Mutating a nanobody against an anti-sigma factor antagonist

The binder covers a largely helical surface of an anti-sigma factor antagonist from the FCB group, where acidic residues border a hydrophobic patch and a lysine. Every structure and outcome here comes from computer prediction, with no experiment behind it.

Target sequence: MEIKEHKEGNIIILEPNGRLDTNTSDEFEAKLVGLTDEEELRLVIDLIHVDYISSAGLRVLLMAAKKLKIMNGSIVLCSMSNHIKEVFDIAGFTPIFSIEHSRDKAIESLR

Starting nanobody: DVQLVESGGGLVQPGGSLRLSCAASESDFRDRSMAWYRQGPGEQRELVAVIFRKGRTVYADSVKGRFTISRDNAKNMVYLLMSNLRPEDTAVYYCNRAFTGPWGQGTQVTVSS

This is the structural model for those sequences.
């Protein structure tokens, strides 16, 4: 899976493209781990180009949110399509995450 | 690929101390952030302390001031020095990479009067 990365001050924006599933979640997780190893702990995950998330993908995001909180960091999700929002709602994960409508709002929430 | 072996647990009285050890397989150990986790009876596994690859540390609020995480990159070891132990510190303790990774068997710490 392609993951575009941008930096805005001390915030890293990741834009994965395609599916967060069993086949891609390990690569995405490795990217997040590498960022935390470099102490890049303020993350925006822009889901504008993500069309599917499996339970494996959700688990990576959940563990990232919990661990970043202890590390005094943050993760904000943004730009979910309606069906991705529905996956989060059905799984009961929506109240666990910081979710914004757009990348700009997600960045503002971390300032 | 990375094998993590925890040791040093045991039974200790409240107010006591223990030092846990974690032996990591070699390779890129010095390039990784490492962490201690714990899981108490009937509880979810929780992150306790992190040591970043360059040595900065972070702790859960429940253990700040009592626990110290450290590393020895030459020996591929991570340590958790636990002081002023309380019954609520009773748990199986696991070392892992700070974010995720395979789990070992852990080492049991029991704090009981």
């Amino acid at each position: 899976m392609e993951i575009k990365e941008h930096k805005e001050g001390n915030i890293i924006i990741l834009e994965p493209n395609g599916r967060l599933d069993t086949n891609t979640s390990d690569e995405f997780e490795a990217k997040l781990v590498g960022l935390t190893d470099e102490e890049e702990l303020r993350l925006v995950i822009d889901l504008i180009h993500v069309d599917y998330i499996s339970s494996a993908g959700l688990r990576v995001l959940l563990m990232a949110a919990k661990k970043l909180k202890i590390m005094n960091g943050s993760i904000v999700l943004c730009s979910m399509s309606n069906h991705i929002k529905e996956v989060f709602d059905i799984a009961g994960f929506t109240p666990i995450f910081s979710i914004e409508h757009s990348r700009d709002k997600a960045i503002e929430s971390l300032r | 690929d990375v094998q993590l072996v925890e040791s040093g647990g045991g039974l200790v009285q409240p107010g006591g101390s223990l030092r846990l050890s974690c032996a990591a397989s070699e390779s890129d150990f010095r390039d990784r952030s490492m962490a201690w986790y714990r899981q108490g009876p009937g509880e979810q596994r929780e992150l306790v302390a992190v040591i970043f690859r360059k040595g900065r540390t972070v702790y859960a609020d429940s253990v700040k001031g009592r626990f110290t995480i450290s590393r020895d990159n030459a020996k591929n070891m991570v340590y958790l020095l636990m002081s002023n132990l309380r019954p609520e510190d009773t748990a199986v303790y696991y070392c892992n990479r700070a974010f995720t990774g395979p789990w070992g068997q852990g080492t049991q710490v029991t704090v009981s009067s």

Numbering runs sequentially along each chain, without an antibody scheme. Mutations are always in the binder, and each mutant is compared with the incumbent, the best design so far.

The first mutant is Arg32Lys/Arg56Tyr/Phe99Trp. Arg32 and Arg56 form salt bridges with target Asp37 and Glu39, while Phe99, in CDR3, lies against target Leu32, Val33, Thr36, Ala64 and Lys67. These mutations are predicted to strongly disfavor binding. No reliable complex emerges, and lost charge pairing cannot be separated from added bulk.

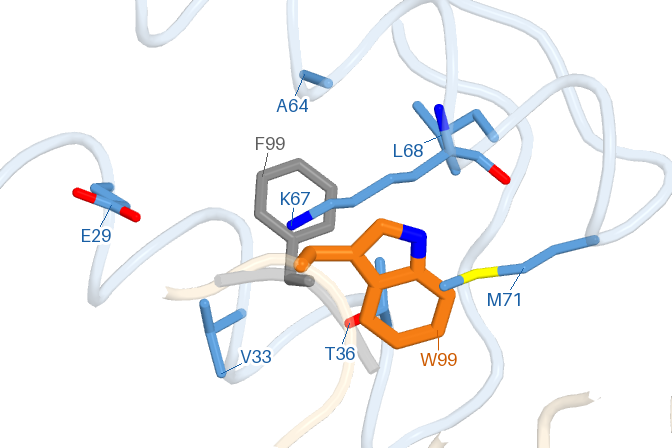
Phe99Trp overlaid on the earlier pose near Val33, Ala64 and Lys67, with the old side chain gray, the new one orange and target residues blue. Throughout, dashed lines are the polar contacts of just the one model drawn; the text counts only contacts that most of the models share.

Phe52Trp enlarges a CDR2 ring that rests on target Glu39, Leu41 and Met71. It is expected to lower affinity sharply. The binder's placement becomes uncertain, perhaps because the indole is too big for this site.

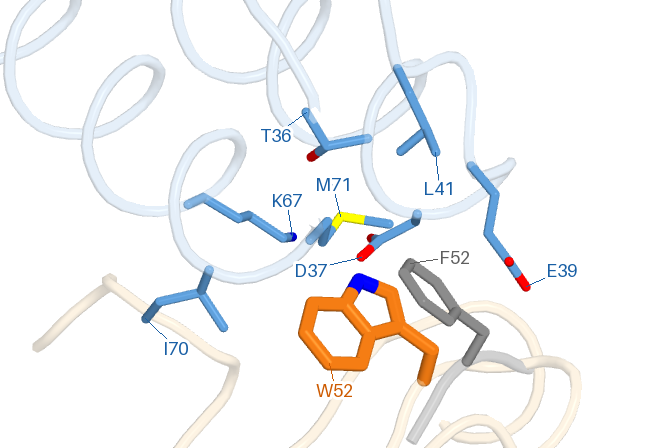
Phe52Trp near target Glu39, Leu41 and Met71.

Val58Ala trims a CDR2 side chain touching target Met71. Carrying it, the binder is predicted to bind better than the incumbent, which it replaces. Ala58 contacts target Ile70, and the smaller group may let the surfaces settle together more easily.

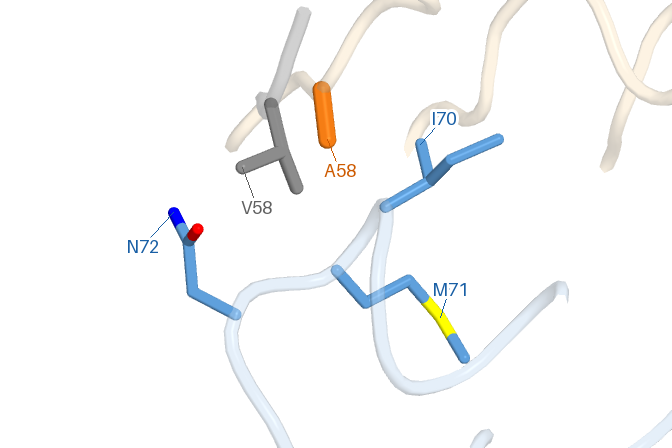
Val58Ala beside target Ile70 and Met71.

Arg32Asn/Phe99Tyr removes the charge paired with target Asp37 and adds a hydroxyl to the ring near target Leu32, Val33 and Ala64. The pair is predicted to weigh heavily against binding. No dependable pose results. Burying a hydroxyl could be costly, but so could losing the salt bridge.

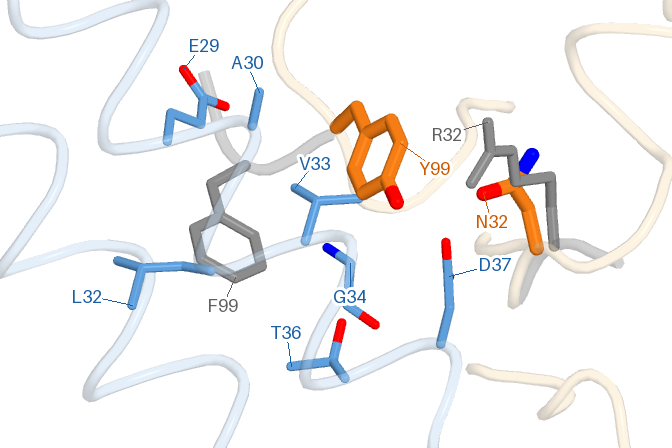
Arg32Asn/Phe99Tyr overlaid on the earlier pose near target Leu32, Val33 and Asp37.

Ser33Trp/Arg53Phe/Thr100Tyr puts an aromatic residue in each CDR. Ser33 hydrogen-bonds through its backbone to target Asp37, Arg53 pairs with target Glu38, and Thr100 touches target Glu29, Arg59, Val60 and Met63. Affinity is expected to fall steeply. The model finds no convincing arrangement, and any of the rings might crowd the interface.

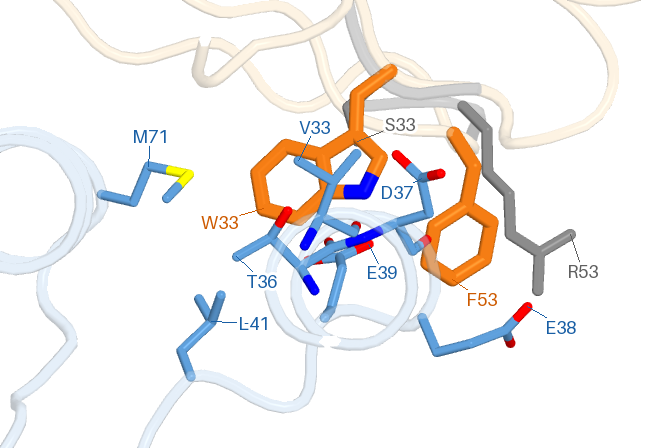
Ser33Trp and Arg53Phe overlaid on the earlier pose near target Asp37 and Glu38.

Ser33Trp alone isolates the CDR1 position beside target Asp37. With it, the binder is predicted to bind far worse than the incumbent. Again the pose is unreliable, suggesting that a backbone this close to the target leaves no room for tryptophan.

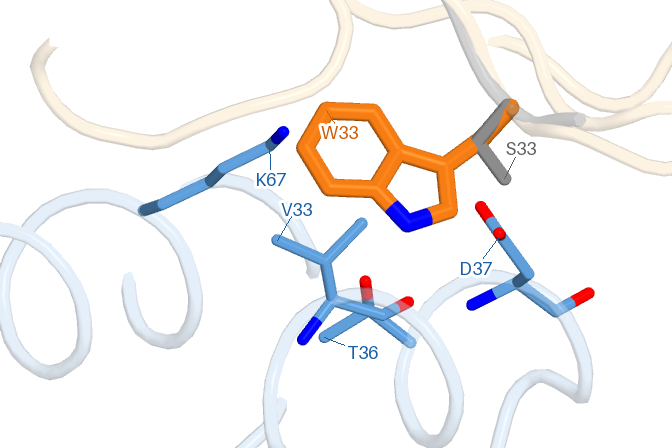
Ser33Trp overlaid on the earlier pose near target Thr36 and Asp37.

Arg97Leu/Phe99Asn changes a CDR3 arginine that grazes target Val33 and Lys67, along with the ring on the hydrophobic patch. The combination is predicted to strongly disfavor binding. Without a trustworthy complex, the cause is open, though small, polar asparagine seems a poor partner for that patch.

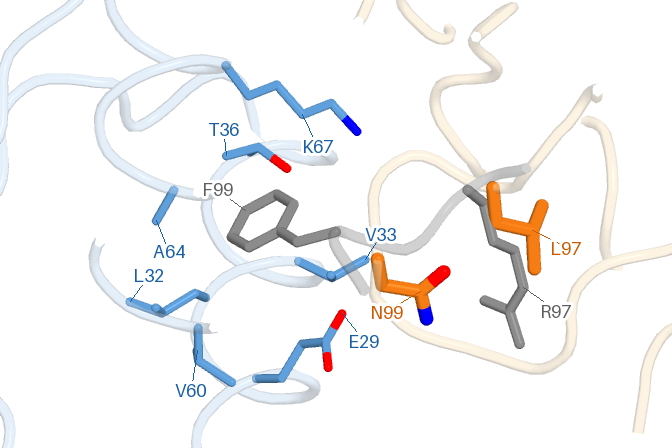
Arg97Leu/Phe99Asn overlaid on the earlier pose near target Leu32, Val33 and Ala64.

Arg53Leu/Arg97Gly/Thr100Ser alters the partner of target Glu38, the arginine near target Val33 and the threonine spanning target Glu29 to Met63. It is expected to lower affinity. Leu53 makes no lasting contact, Gly97 only brushes Val33, and Ser100 keeps hydrogen bonds to Glu29 but loses the packing. Binder Phe52 also leaves target Leu41. Despite new contacts elsewhere, these losses may add up.

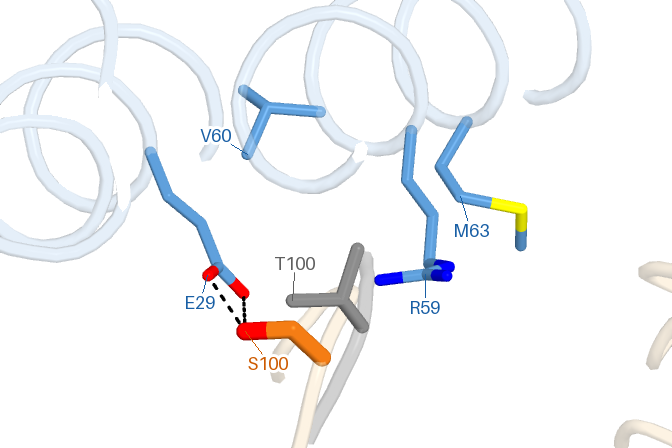
Thr100Ser near target Glu29, Arg59, Val60 and Met63.

Val50Glu places an acid at a CDR2 position that touches target Met71. This mutant is predicted to bind worse than the incumbent. Glu50 keeps that contact and gains a salt bridge to target Lys67, which probably fails to repay the cost of stripping water from a carboxylate.

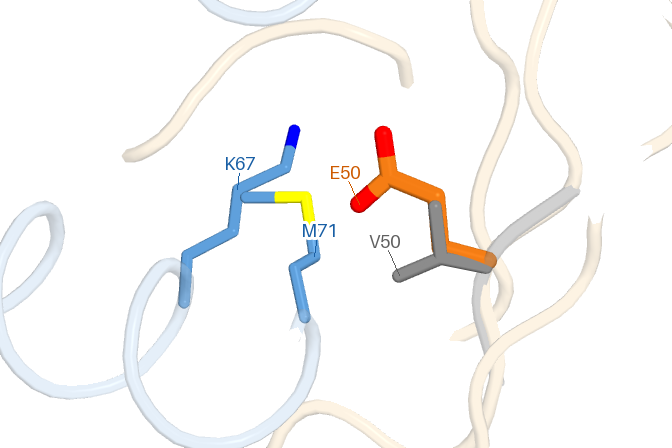
Val50Glu beside target Lys67 and Met71.

Ser33Ala removes the hydroxyl from the residue whose backbone bonds to target Asp37. It is predicted to favor binding and is carried forward. The backbone bond survives and binder Arg56 gains packing on target Glu39, although Val50 loses target Met71. A small nonpolar side chain seems sufficient here, but the contacts do not clearly explain the gain.

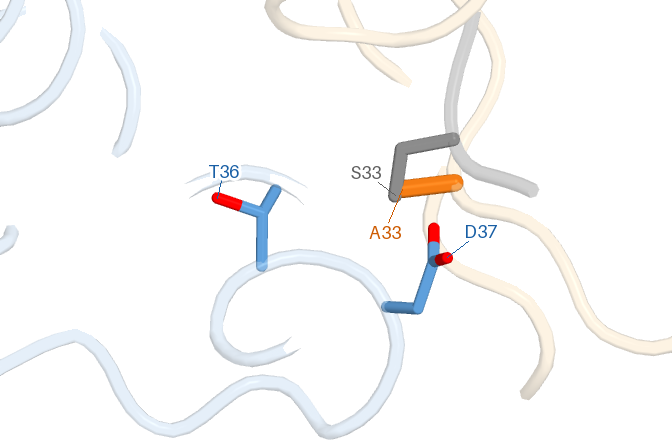
Ser33Ala beside target Thr36 and Asp37.

Arg32Tyr/Arg53Lys/Arg97Trp replaces arginines that now pair with target Asp37, Glu38 and Asp37, respectively. A large drop in affinity is expected. The complex cannot be placed with confidence, possibly because Asp37 trades its positive partners for bulky rings.

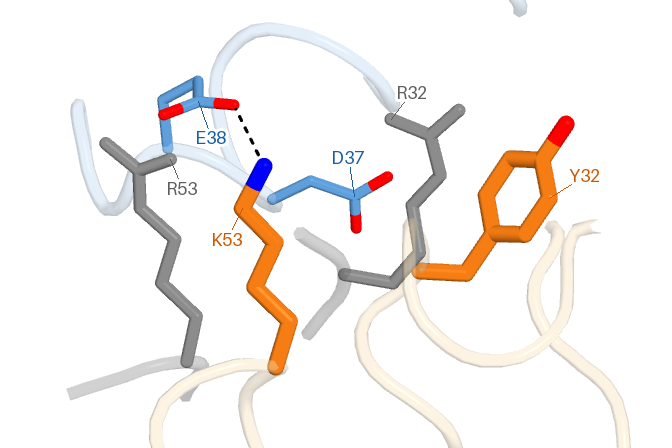
Arg32Tyr and Arg53Lys near target Asp37 and Glu38.

Ala33Lys/Phe99Leu lengthens the residue beside target Asp37 and shrinks the one covering target Leu32, Val33 and Ala64. Carrying both, the binder is predicted to bind far worse than the incumbent. No credible pose is found. Lysine may be too long despite its suitable charge, or leucine may underfill the patch.

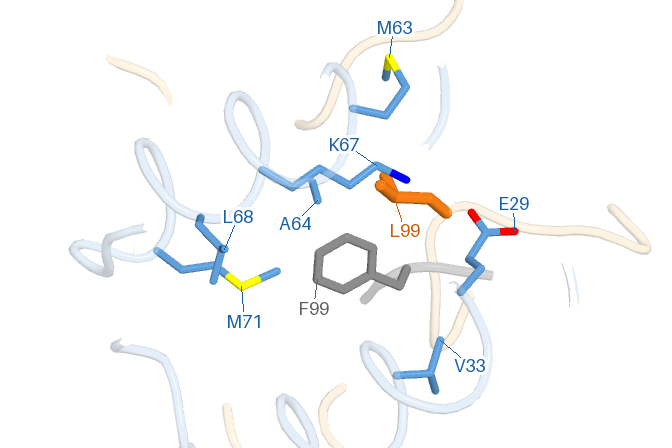
Phe99Leu overlaid on the earlier pose near target Val33, Ala64 and Lys67.

Thr100Gly/Gly101Lys changes CDR3 where, in the current incumbent, Thr100 only skims target Val33 and Gly101 has no regular partner. The pair is predicted to favor binding and becomes the incumbent. Gly100 stays near Val33, while Lys101 forms salt bridges with target Asp26 and Glu29. Reaching these acids plausibly helps, perhaps aided by glycine's flexibility, but neither mutation is tested alone.

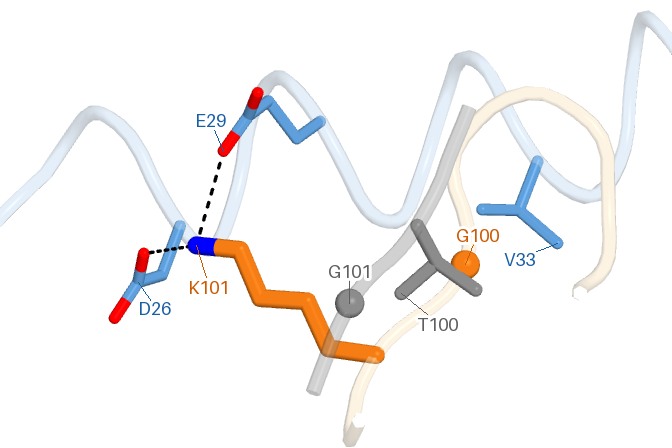
Thr100Gly/Gly101Lys near target Asp26, Glu29 and Val33.

Asp31Ser/Phe52Tyr/Arg56Ala changes a CDR1 residue at the fringe of target Asp37, the ring on target Leu41 and Met71, and the arginine binding target Glu39 and the Met71 backbone. Affinity is expected to drop sharply. The pose is uncertain, and either the added hydroxyl or the missing arginine could be responsible.

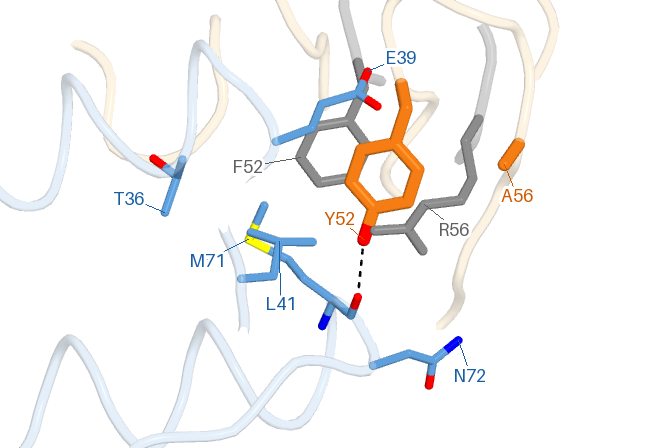
Phe52Tyr and Arg56Ala near target Glu39, Leu41 and Met71.

Arg53Ser shortens the residue paired with target Glu38. This mutant is predicted to bind about as well as the incumbent, which stays. Ser53 merely brushes target Asp37, so the salt bridge appears dispensable. Its loss is therefore a doubtful explanation for the earlier results with position 53.

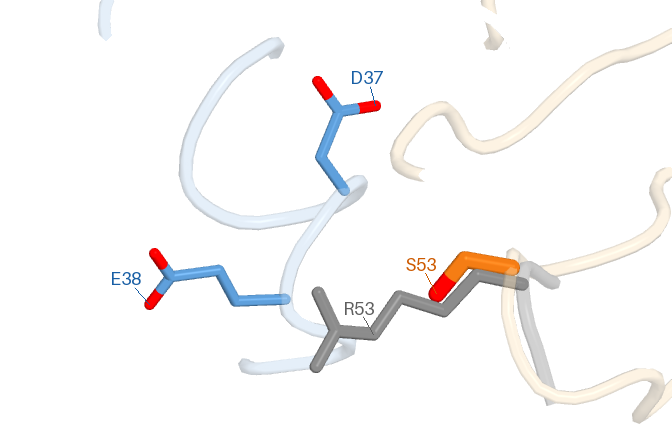
Arg53Ser near target Asp37 and Glu38.

Gly100Leu adds a side chain where the loop passes lightly over target Val33. It is predicted to strongly disfavor binding. Leu100 finds no stable partner and binder Arg97 loses its packing on Val33, although Arg32 regains target Asp37. With Lys101 next door, the loop may need glycine's backbone freedom.

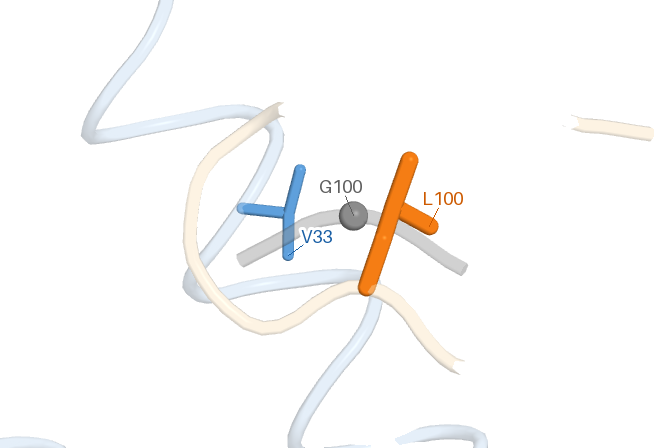
Gly100Leu near target Val33.

Asp31Lys/Arg97His/Ala98Pro changes the residue grazing target Asp37, the arginine touching target Val33 and Asp37, and the alanine on target Thr36. It is expected to raise affinity and is kept. Lys31 remains peripheral, while His97 packs against Val33 and Thr36 and hydrogen-bonds to Asp37. Pro98 touches Thr36 and target Met71, and its backbone bonds to target Lys67. A stiffer loop and better charge matching may both help, but their shares are unknown.

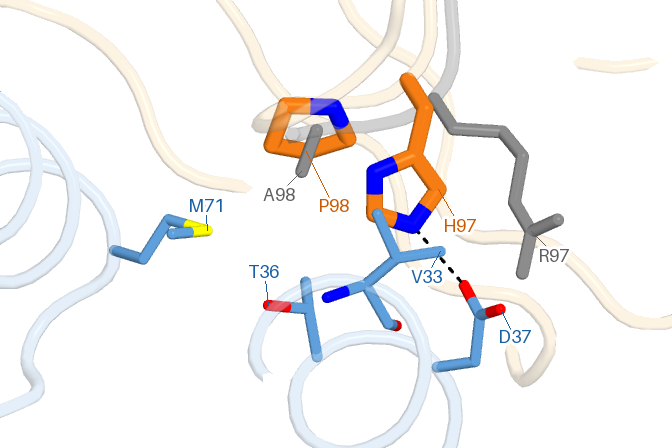
Arg97His and Ala98Pro near target Val33, Thr36, Asp37 and Met71.

This mutant is the best overall, with a confidently modelled interface and predicted binding far better than the start. It carries Asp31Lys/Ser33Ala/Val58Ala/Arg97His/Ala98Pro/Thr100Gly/Gly101Lys.

Final sequence: DVQLVESGGGLVQPGGSLRLSCAASESDFRKRAMAWYRQGPGEQRELVAVIFRKGRTAYADSVKGRFTISRDNAKNMVYLLMSNLRPEDTAVYYCNHPFGKPWGQGTQVTVSS

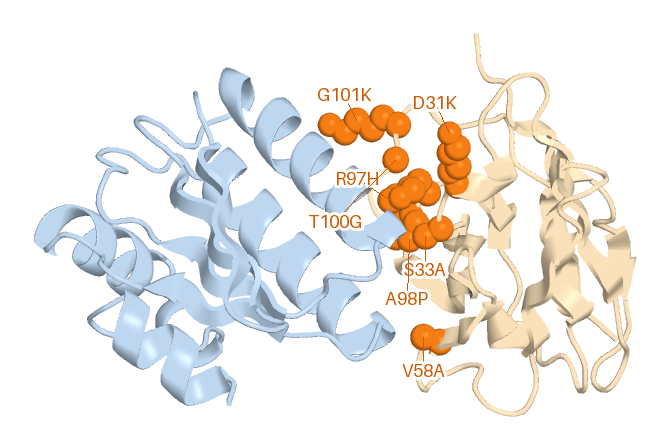
The final complex, with the target pale blue, the binder pale orange and side chains differing from the start as orange spheres.

Against this target, the predictions favor a closely fitted hydrophobic center. Binder Phe52 covers target Leu41 and Met71, with Val50 alongside, and Phe99 covers target Leu32, Ala64, Lys67 and Met71. Every mutant replacing Phe99 fares poorly, though each also changes something else. Positions 33 and 58 favor alanine, and His97, Pro98 and Gly100 suit CDR3 in the combinations tried.

Around that center, the favored design meets target acids with positive side chains: Arg32 at Asp37, Arg56 at Glu39, and Lys101 at Asp26 and Glu29. Arg53 appears optional. The predictions argue against tryptophan at 33 or 52, leucine at 100, and glutamate at 50, even though it makes a salt bridge.